The site on this C40 family peptidase from Variovorax posed a mixed chemical problem. A loop carrying leucine and tyrosine offered nonpolar surface, but around it lay charged side chains and backbone groups that are costly to take out of water without a partner. An 89-residue helical minibinder had to accommodate both. All structures and binding effects described here were computed, and none was measured.

Target sequence: MTGSEIVAEARTHLGCRWRHQGRSREGMDCLGLVLLVAHALGITDFDTRDYARQAADESMLEQCREHLLPIAFGAARPGDIAVMAFGSNRHIGIFGDYLYGGLSLIHAFSQRVDGKKPPQVVEHRFSDDWLRSHGASLIGTFRFPGVTA

Starting binder sequence: DEIEEVVREILELAKEFDELAEEVAEKIRAFLASRTEESVYDILDAIHTEYYRRRARRRRPRRDNRRLRRRLIRLARRLRRALRRARRR

Here is the predicted structure of the unmutated complex.
Amino acid sequence: MTGSEIVAEARTHLGCRWRHQGRSREGMDCLGLVLLVAHALGITDFDTRDYARQAADESMLEQCREHLLPIAFGAARPGDIAVMAFGSNRHIGIFGDYLYGGLSLIHAFSQRVDGKKPPQVVEHRFSDDWLRSHGASLIGTFRFPGVTA
Amino acid sequence: DEIEEVVREILELAKEFDELAEEVAEKIRAFLASRTEESVYDILDAIHTEYYRRRARRRRPRRDNRRLRRRLIRLARRLRRALRRARRR
């Protein structure tokens, strides 16, 4: 299982609608995207048994630390998991390889896209500027277990 | 001017993706009004997303996709360079 395979699976969800606590292609939230990708690739044991036990935003880092490999921020690669803080809320996404170099972020985002499109799974350049413009910070990076280079 | 030339080329390329052309035109207009690096990436992000959505939709990679990727990367470099030149005065 490679980071490229994780990114490719995540990208099959681009344009799927965002839905609070959604866990399907018809609607998913930020955690739902990550769980659907993990399930589709058979990466983790917690995927199907843990859906009902996934907690609110406050436990997101705890779940990541329990089930994923922590990665130093500078060592994150495409296919790794980004955990972010938006004020008191926690948000999660998957790093991709940006077409023009560097990292992108693939995530089910609850805000309207460009003020016009409904909330959905999107991909855009991952940058400090993006984080600052949304009042956000990167608070953890993780890797699925069993991922090879 | 160089910026206007590059954005015209970007818009022509976006016409190959019917829905993308209108979105890219809106982002180009916003970019021309602001001339910021952030607004450049609004254009690039829209193109990046559609490029990978197209590949993910069961469409097989083709010679056209490799050529398209190279064109997109070259246009992005040209736009970023042109913006940096214009901002130096």

Binder helices 3 and 4 met the target's Y98, L99 and Y100, with helix 3 also reaching target R11, L14 and E123 to R125. Binder helix 2 faced the target's charged D114, K116 and K117. Each design carried several binder substitutions and was compared with the reference, the best design up to that point.

## Design 1

E to D at position 23, L to S at position 44, Y to D at position 52 and R to L at position 69 made the binder much less sticky in the prediction. No reliable pose emerged, and the starting design stayed the reference. Binder E23 had paired with target K117, while L44, Y52 and R69 had lain against target L99 or Y100. Shrinking all three may have left that loop poorly covered.

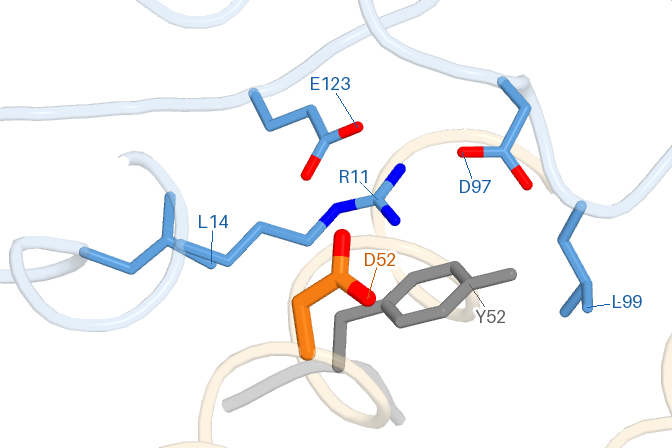
Y to D at position 52, overlaid on the earlier pose near target R11 and L99, with the old side chain gray, the new one orange and target residues blue. Dashes in these pictures mark polar contacts in a single prediction; some don't hold up in repeat predictions, and the text doesn't count them.

## Design 2

Next came I to L at position 47, Y to E at position 52 and R to K at position 53. Together they were predicted to help binding, and this design became the reference. On binder helix 3, E52 gave up the tyrosine's contact with target L99 but kept that with R11 and added a salt bridge to it. K53 still rested on target L14, and L47 still only grazed Y100.

Elsewhere, binder I73 reached target L99, L44 lost its backbone hydrogen bond to target Y100, and R55 came near the like-charged target R11. Pairing a carboxylate with that arginine was a plausible source of the gain, though it was not tested alone.

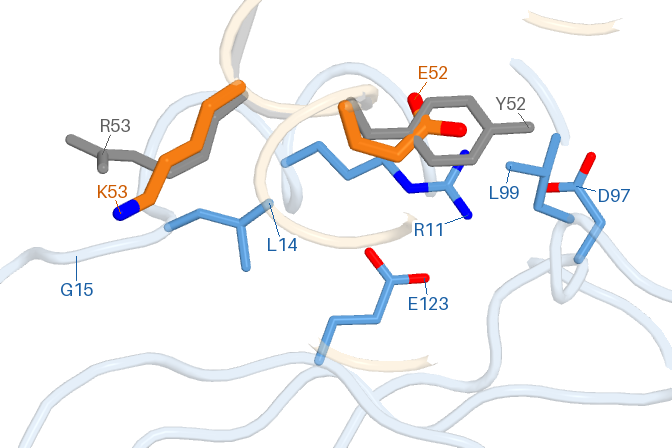
Y to E at position 52 and R to K at position 53, beside target R11, L14 and L99.

## Design 3

After L to S at position 44, I to Q at position 73 and A to V at position 76, the binder showed a large loss in predicted affinity. Yet hydrogen bonds were gained: binder S44 and the D45 backbone bonded to target Y98, and Q73 to the backbone of target L99. All three substituted positions touched target Y100. The new bonds may not have repaid the loss of two nonpolar side chains.

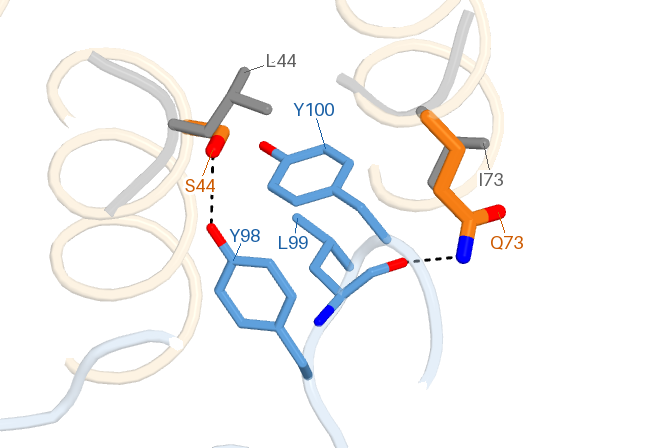
I to Q at position 73 and L to S at position 44, with target Y98, L99 and Y100.

## Design 4

Relative to the reference, L to Y at position 44, D to E at position 45, E to Q at position 52 and R to W at position 55 seemed to strongly disfavor the modelled complex. Its pose was uncertain. Binder D45 had hydrogen-bonded to target Y98 and the R125 backbone, an arrangement that a longer side chain might upset, and neutral Q52 could not keep the salt bridge to target R11.

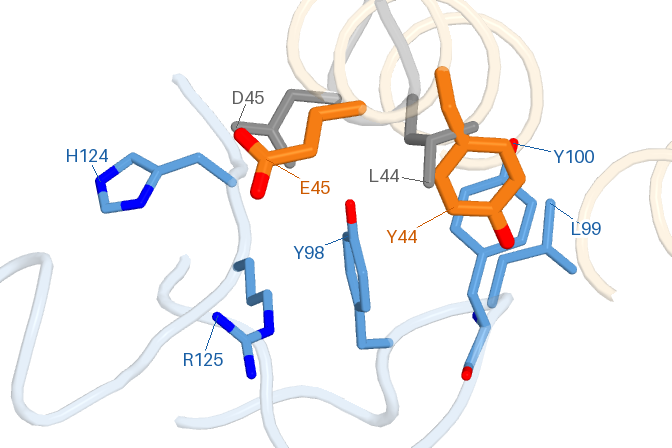
D to E at position 45 and L to Y at position 44, overlaid on the earlier pose by target Y98, Y100 and R125.

## Design 5

L to F at position 44, T to Q at position 49 and E to L at position 52 left the binder far less sticky in the model. Binder F44 still covered target Y100, and Q49 kept the hydrogen bond to the target's E123 backbone. L52 touched target R11 but offered it no countercharge. Binder Y41 also lost target Y98, and K53 lost L14. These losses apparently outweighed new contacts from binder L72 to target Y100 and from the D45 backbone to Y98.

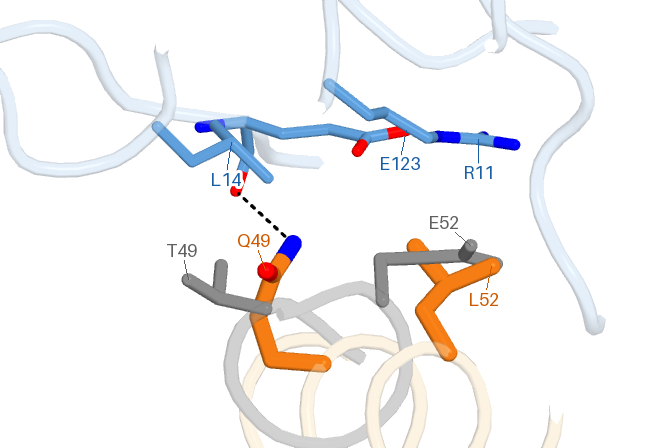
E to L at position 52 and T to Q at position 49, near target R11, L14 and E123.

## Design 6

This design combined Y to Q at position 41, K to I at position 53 and R to V at position 69. They were predicted to hurt binding badly, with no dependable pose. The original binder residues had lain against target Y98 and R125, L14, and L99, respectively. Lysine and arginine can pack through their long carbon chains, a reach that branched isoleucine and valine may have lacked.

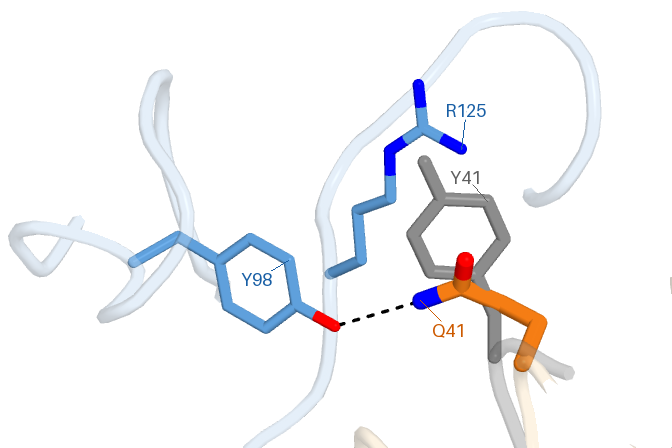
Y to Q at position 41, with target Y98 and R125.

## Design 7

With Y to K at position 41, Y to L at position 51 and R to Y at position 69, computed affinity fell steeply. The binder could not be placed with confidence. Its Y51 and R69 had both touched target L99, and the change at 41 put a positive charge where a ring had met target R125, which could have been repulsive in that pose.

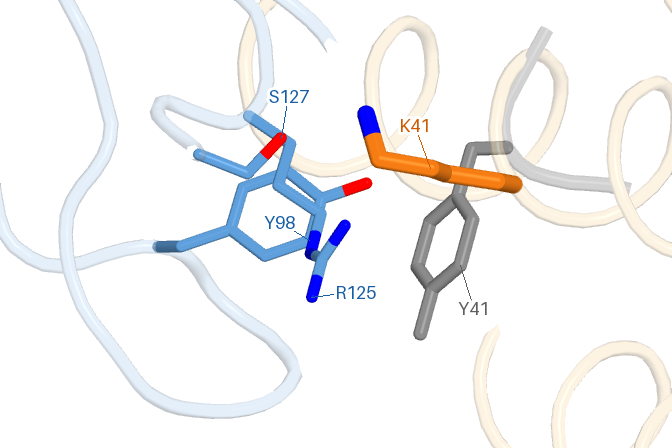
Y to K at position 41, overlaid on the earlier pose beside target Y98 and R125.

## Design 8

Against the reference, K to L at position 27, Y to K at position 41, E to M at position 52 and A to F at position 76 appeared to greatly disfavor the predicted complex. Binder K41 traded packing on target Y98 and R125 for a salt bridge with D129. However, L27 lost the bridge to target D114, and M52 touched R11 without pairing with its charge. F76 stayed against target Y100. The new ion pair probably fell short of replacing what was removed.

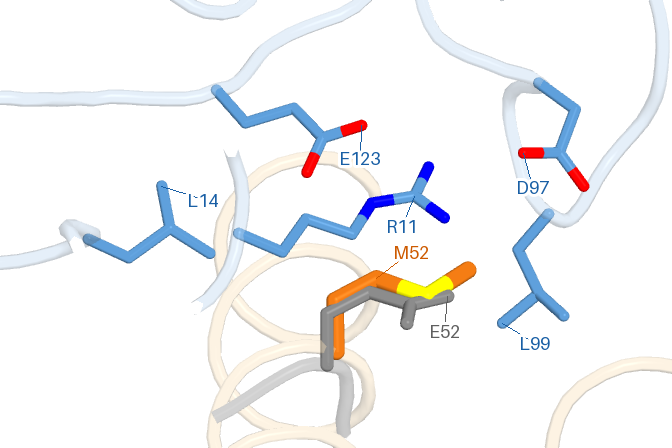
E to M at position 52, near target R11, L14 and L99.

## Design 9

Y to H at position 41, H to M at position 48, E to R at position 52 and L to Y at position 72 rendered the modelled binder much less sticky, and its placement was unresolved. Binder H48 had packed among target Y98, L99 and E123 while hydrogen-bonding to E123 and the L99 backbone. Methionine could hardly reproduce those bonds, and R52 would have confronted target R11 with a like charge.

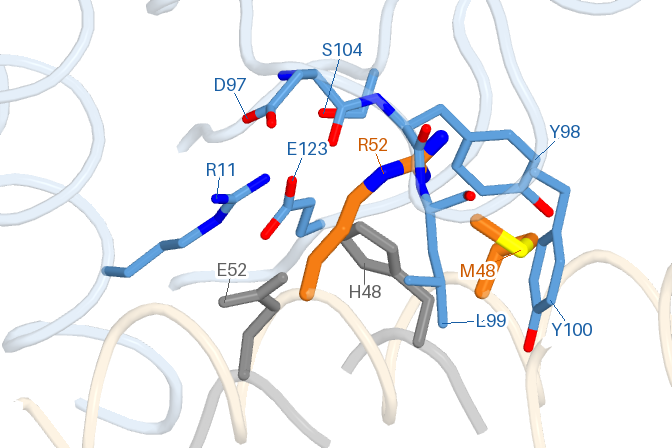
H to M at position 48 and E to R at position 52, overlaid on the earlier pose near target R11, L99 and E123.

## Design 10

Here the substitutions were E to Q at position 26, L to M at position 44, E to D at position 52 and R to P at position 69. They were expected to hurt binding severely and gave no trustworthy pose. Binder Q26 lacked the charge that had paired with target K116, and proline may have distorted helix 4. D52 remained acidic but had less reach toward target R11.

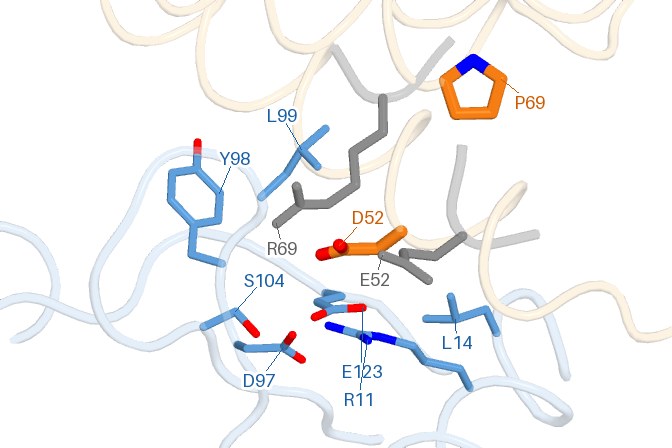
E to D at position 52 and R to P at position 69, overlaid on the earlier pose near target R11 and L99.

## Design 11

Following E to Y at position 23, L to H at position 47, E to W at position 52 and I to W at position 73, predicted affinity dropped sharply. Binder H47 gained packing on target L99 and a hydrogen bond to Y100, while W73 shifted from L99 to Y100. But Y23 only brushed target K117, W52 lay on R11 without a salt bridge, and binder E26 and Y41 lost their links to target K116 and Y98. Extra aromatic surface seemed a poor exchange for the ion pairs.

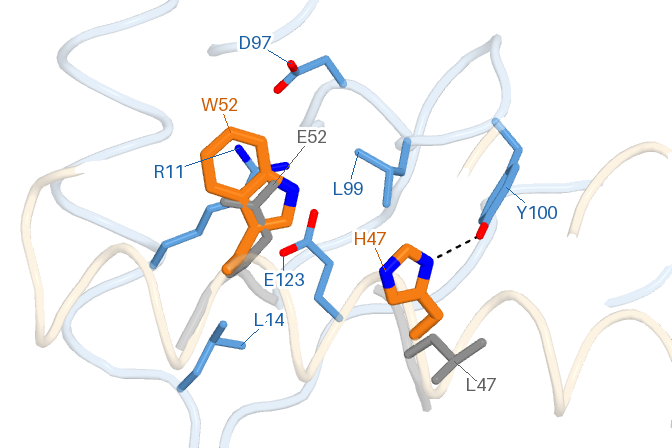
E to W at position 52 and L to H at position 47, with target R11, L99 and Y100.

## Design 12

Compared with the reference, K to N at position 27, D to Y at position 45, L to I at position 47 and R to L at position 69 seemed highly unfavorable to the computed complex. No clear pose was found. Binder N27 removed the charge facing target D114, and a bulky Y45 probably could not copy the aspartate's bonds to target Y98 and R125.

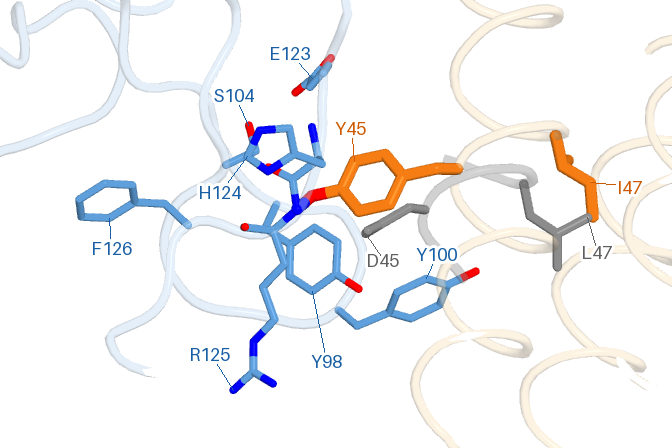
D to Y at position 45 and L to I at position 47, overlooking target Y98, Y100 and R125.

## Design 13

L to F at position 44, Y to L at position 51, E to N at position 52 and I to L at position 73 made the binder far less sticky by prediction, leaving its pose in doubt. Binder positions 44, 51 and 73 had all covered the target's L99 and Y100 loop, and N52 dropped the charge facing target R11. Any of these could have contributed.

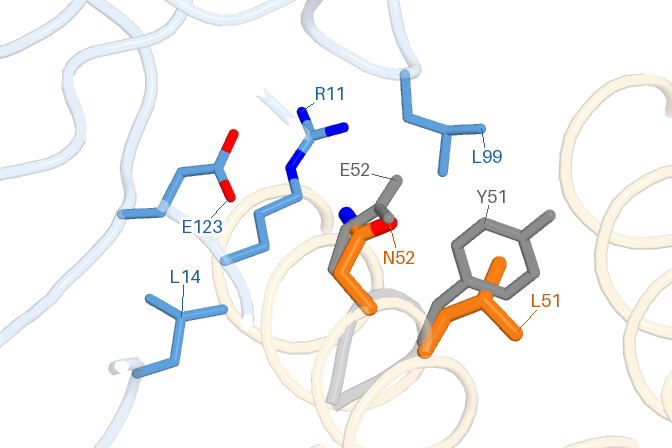
E to N at position 52 and Y to L at position 51, near target R11 and L99.

## Design 14

Next were E to T at position 26, L to I at position 44, L to R at position 47 and L to I at position 72. They were predicted to hurt binding greatly, without a settled pose. Binder T26 could not form the salt bridge to target K116. The isoleucines, which branch closer to the backbone, may have fitted target Y100 and L99 less well than the leucines had.

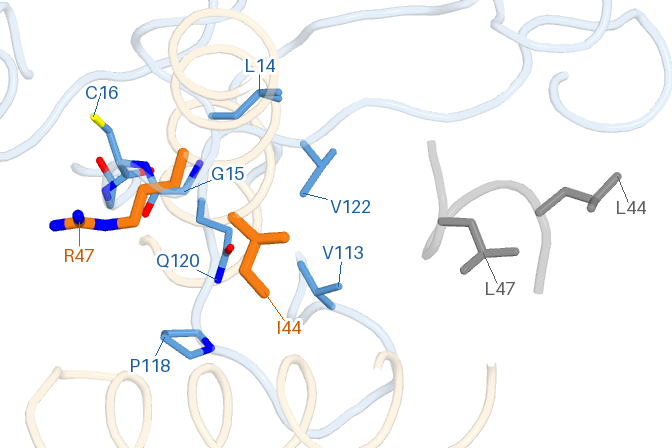
L to I at position 44 and L to R at position 47, overlaid on the earlier pose, with target residues including L14, R17 and V122.

## Design 15

After L to F at position 44, E to K at position 50, A to V at position 56 and L to S at position 72, the binder showed a gain in predicted affinity and became the reference. On binder helix 3, V56 packed against target R11 and T12, which alanine had scarcely reached. On helix 4, position 72 switched from target L99 to Y100, where the serine both packed and hydrogen-bonded. Binder F44 remained on target Y100, K50 made no lasting contact, and the D45 backbone gained a bond to target Y98.

F44 and that backbone bond had both appeared in design 5, so neither guaranteed a gain. V56 and S72 were plausible contributors, but their effects were not separated.

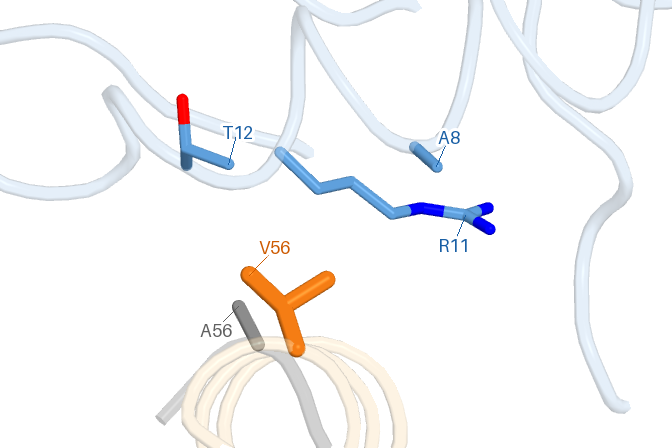
A to V at position 56, against target A8, R11 and T12.

## Design 16

Relative to the new reference, K to R at position 27, F to M at position 44, H to E at position 48 and R to K at position 55 appeared to strongly disfavor the modelled complex. The pose was unreliable. Binder positions 27 and 55 kept their charge, but the ring against target Y100 was gone, and E48 would have set an acid beside target E123, the histidine's former partner.

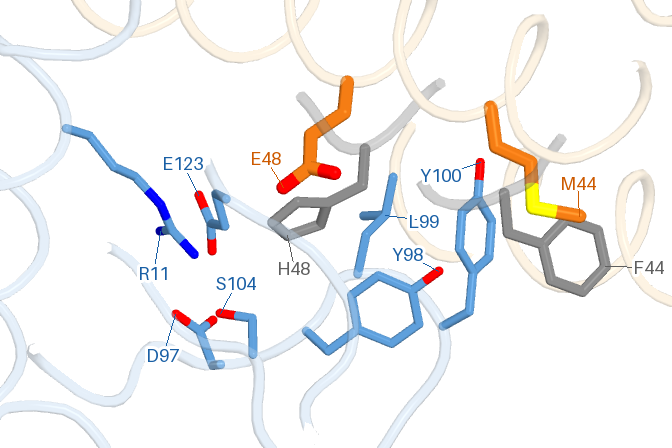
H to E at position 48 and F to M at position 44, with target L99, Y100 and E123.

## Design 17

L to I at position 20, K to M at position 53, N to V at position 65 and I to L at position 73 were predicted to make the binder much less sticky, and no convincing pose resulted. Binder positions 20 and 65 had made no sustained target contact, while K53 and I73 had touched target L14 and L99 and received suitably nonpolar replacements. The contacts did not explain this loss.

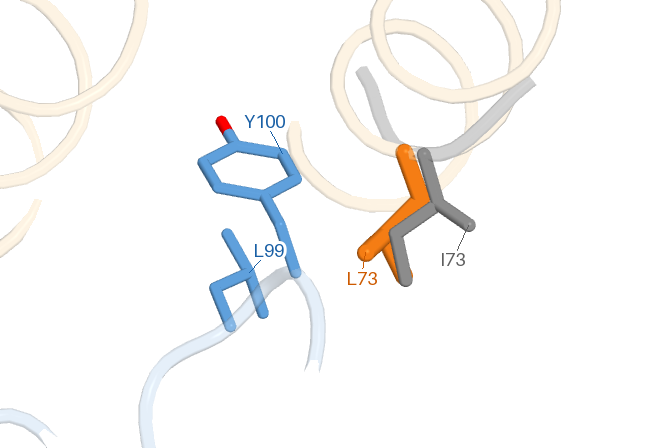
I to L at position 73, beside target L99 and Y100.

## Design 18

This design brought E to R at position 23, D to E at position 45, K to R at position 53 and R to K at position 55. They were computed to hurt binding heavily, with the pose undetermined. Binder R23 reversed the charge facing target K117, although it might have suited nearby D114. As in design 4, E45 may have been too long for the bonds to target Y98 and R125.

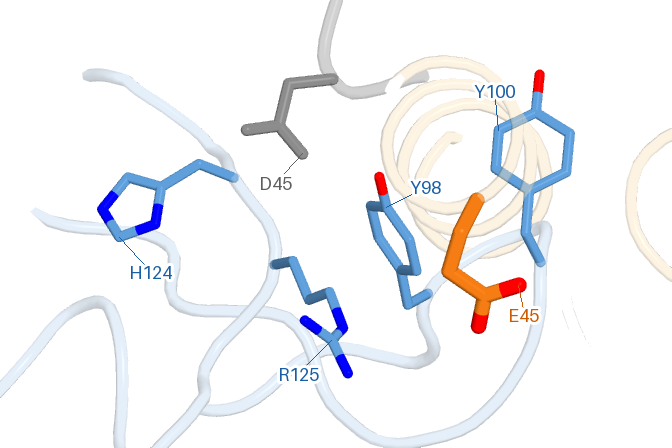
D to E at position 45, overlaid on the earlier pose near target Y98, H124 and R125.

## What the target wanted

Design 15, which carried forward the substitutions of design 2, was the best overall. Its predicted binding was far better than the starting design's, and its interface was modelled with confidence.

Final binder sequence: DEIEEVVREILELAKEFDELAEEVAEKIRAFLASRTEESVYDIFDALHTKYEKRRVRRRRPRRDNRRLRRRSIRLARRLRRALRRARRR

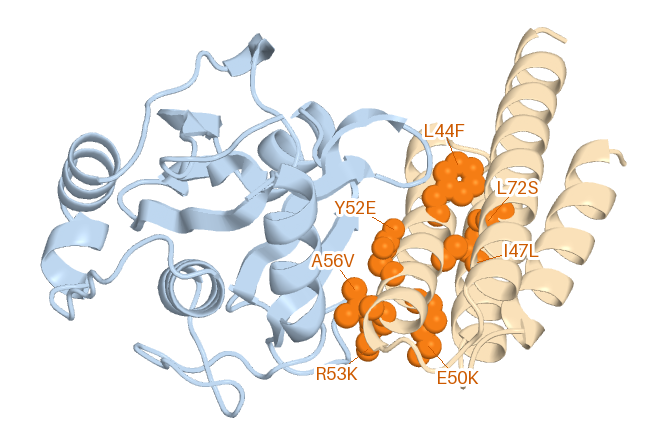
The whole final complex, with the target pale blue, the binder pale orange and side chains that differ from the start as orange spheres.

The predictions favored close coverage of the target's L99 and Y100. Binder Y51, R69 and I73 supplied nonpolar surface to L99, while F44, A76 and a small hydrogen-bonding S72 met Y100. Beside this patch, they favored retaining an aromatic Y41 against target Y98 and R125, a short acidic D45 bonded to the same pair, and H48 and T49 as hydrogen-bond partners for target E123.

Toward the edges, the favored binder had glutamate at 52 for target R11, valine at 56 against R11 and T12, and a long side chain at 53 on L14. Binder E23, E26 and K27 complemented target K117, K116 and D114.

The predictions argued against giving up these ion pairs for bulk, enlarging binder D45, replacing H48 or Y41, or adding hydrogen bonds at a broad cost in nonpolar packing. Because substitutions always came in groups, these preferences remained inferences about individual positions.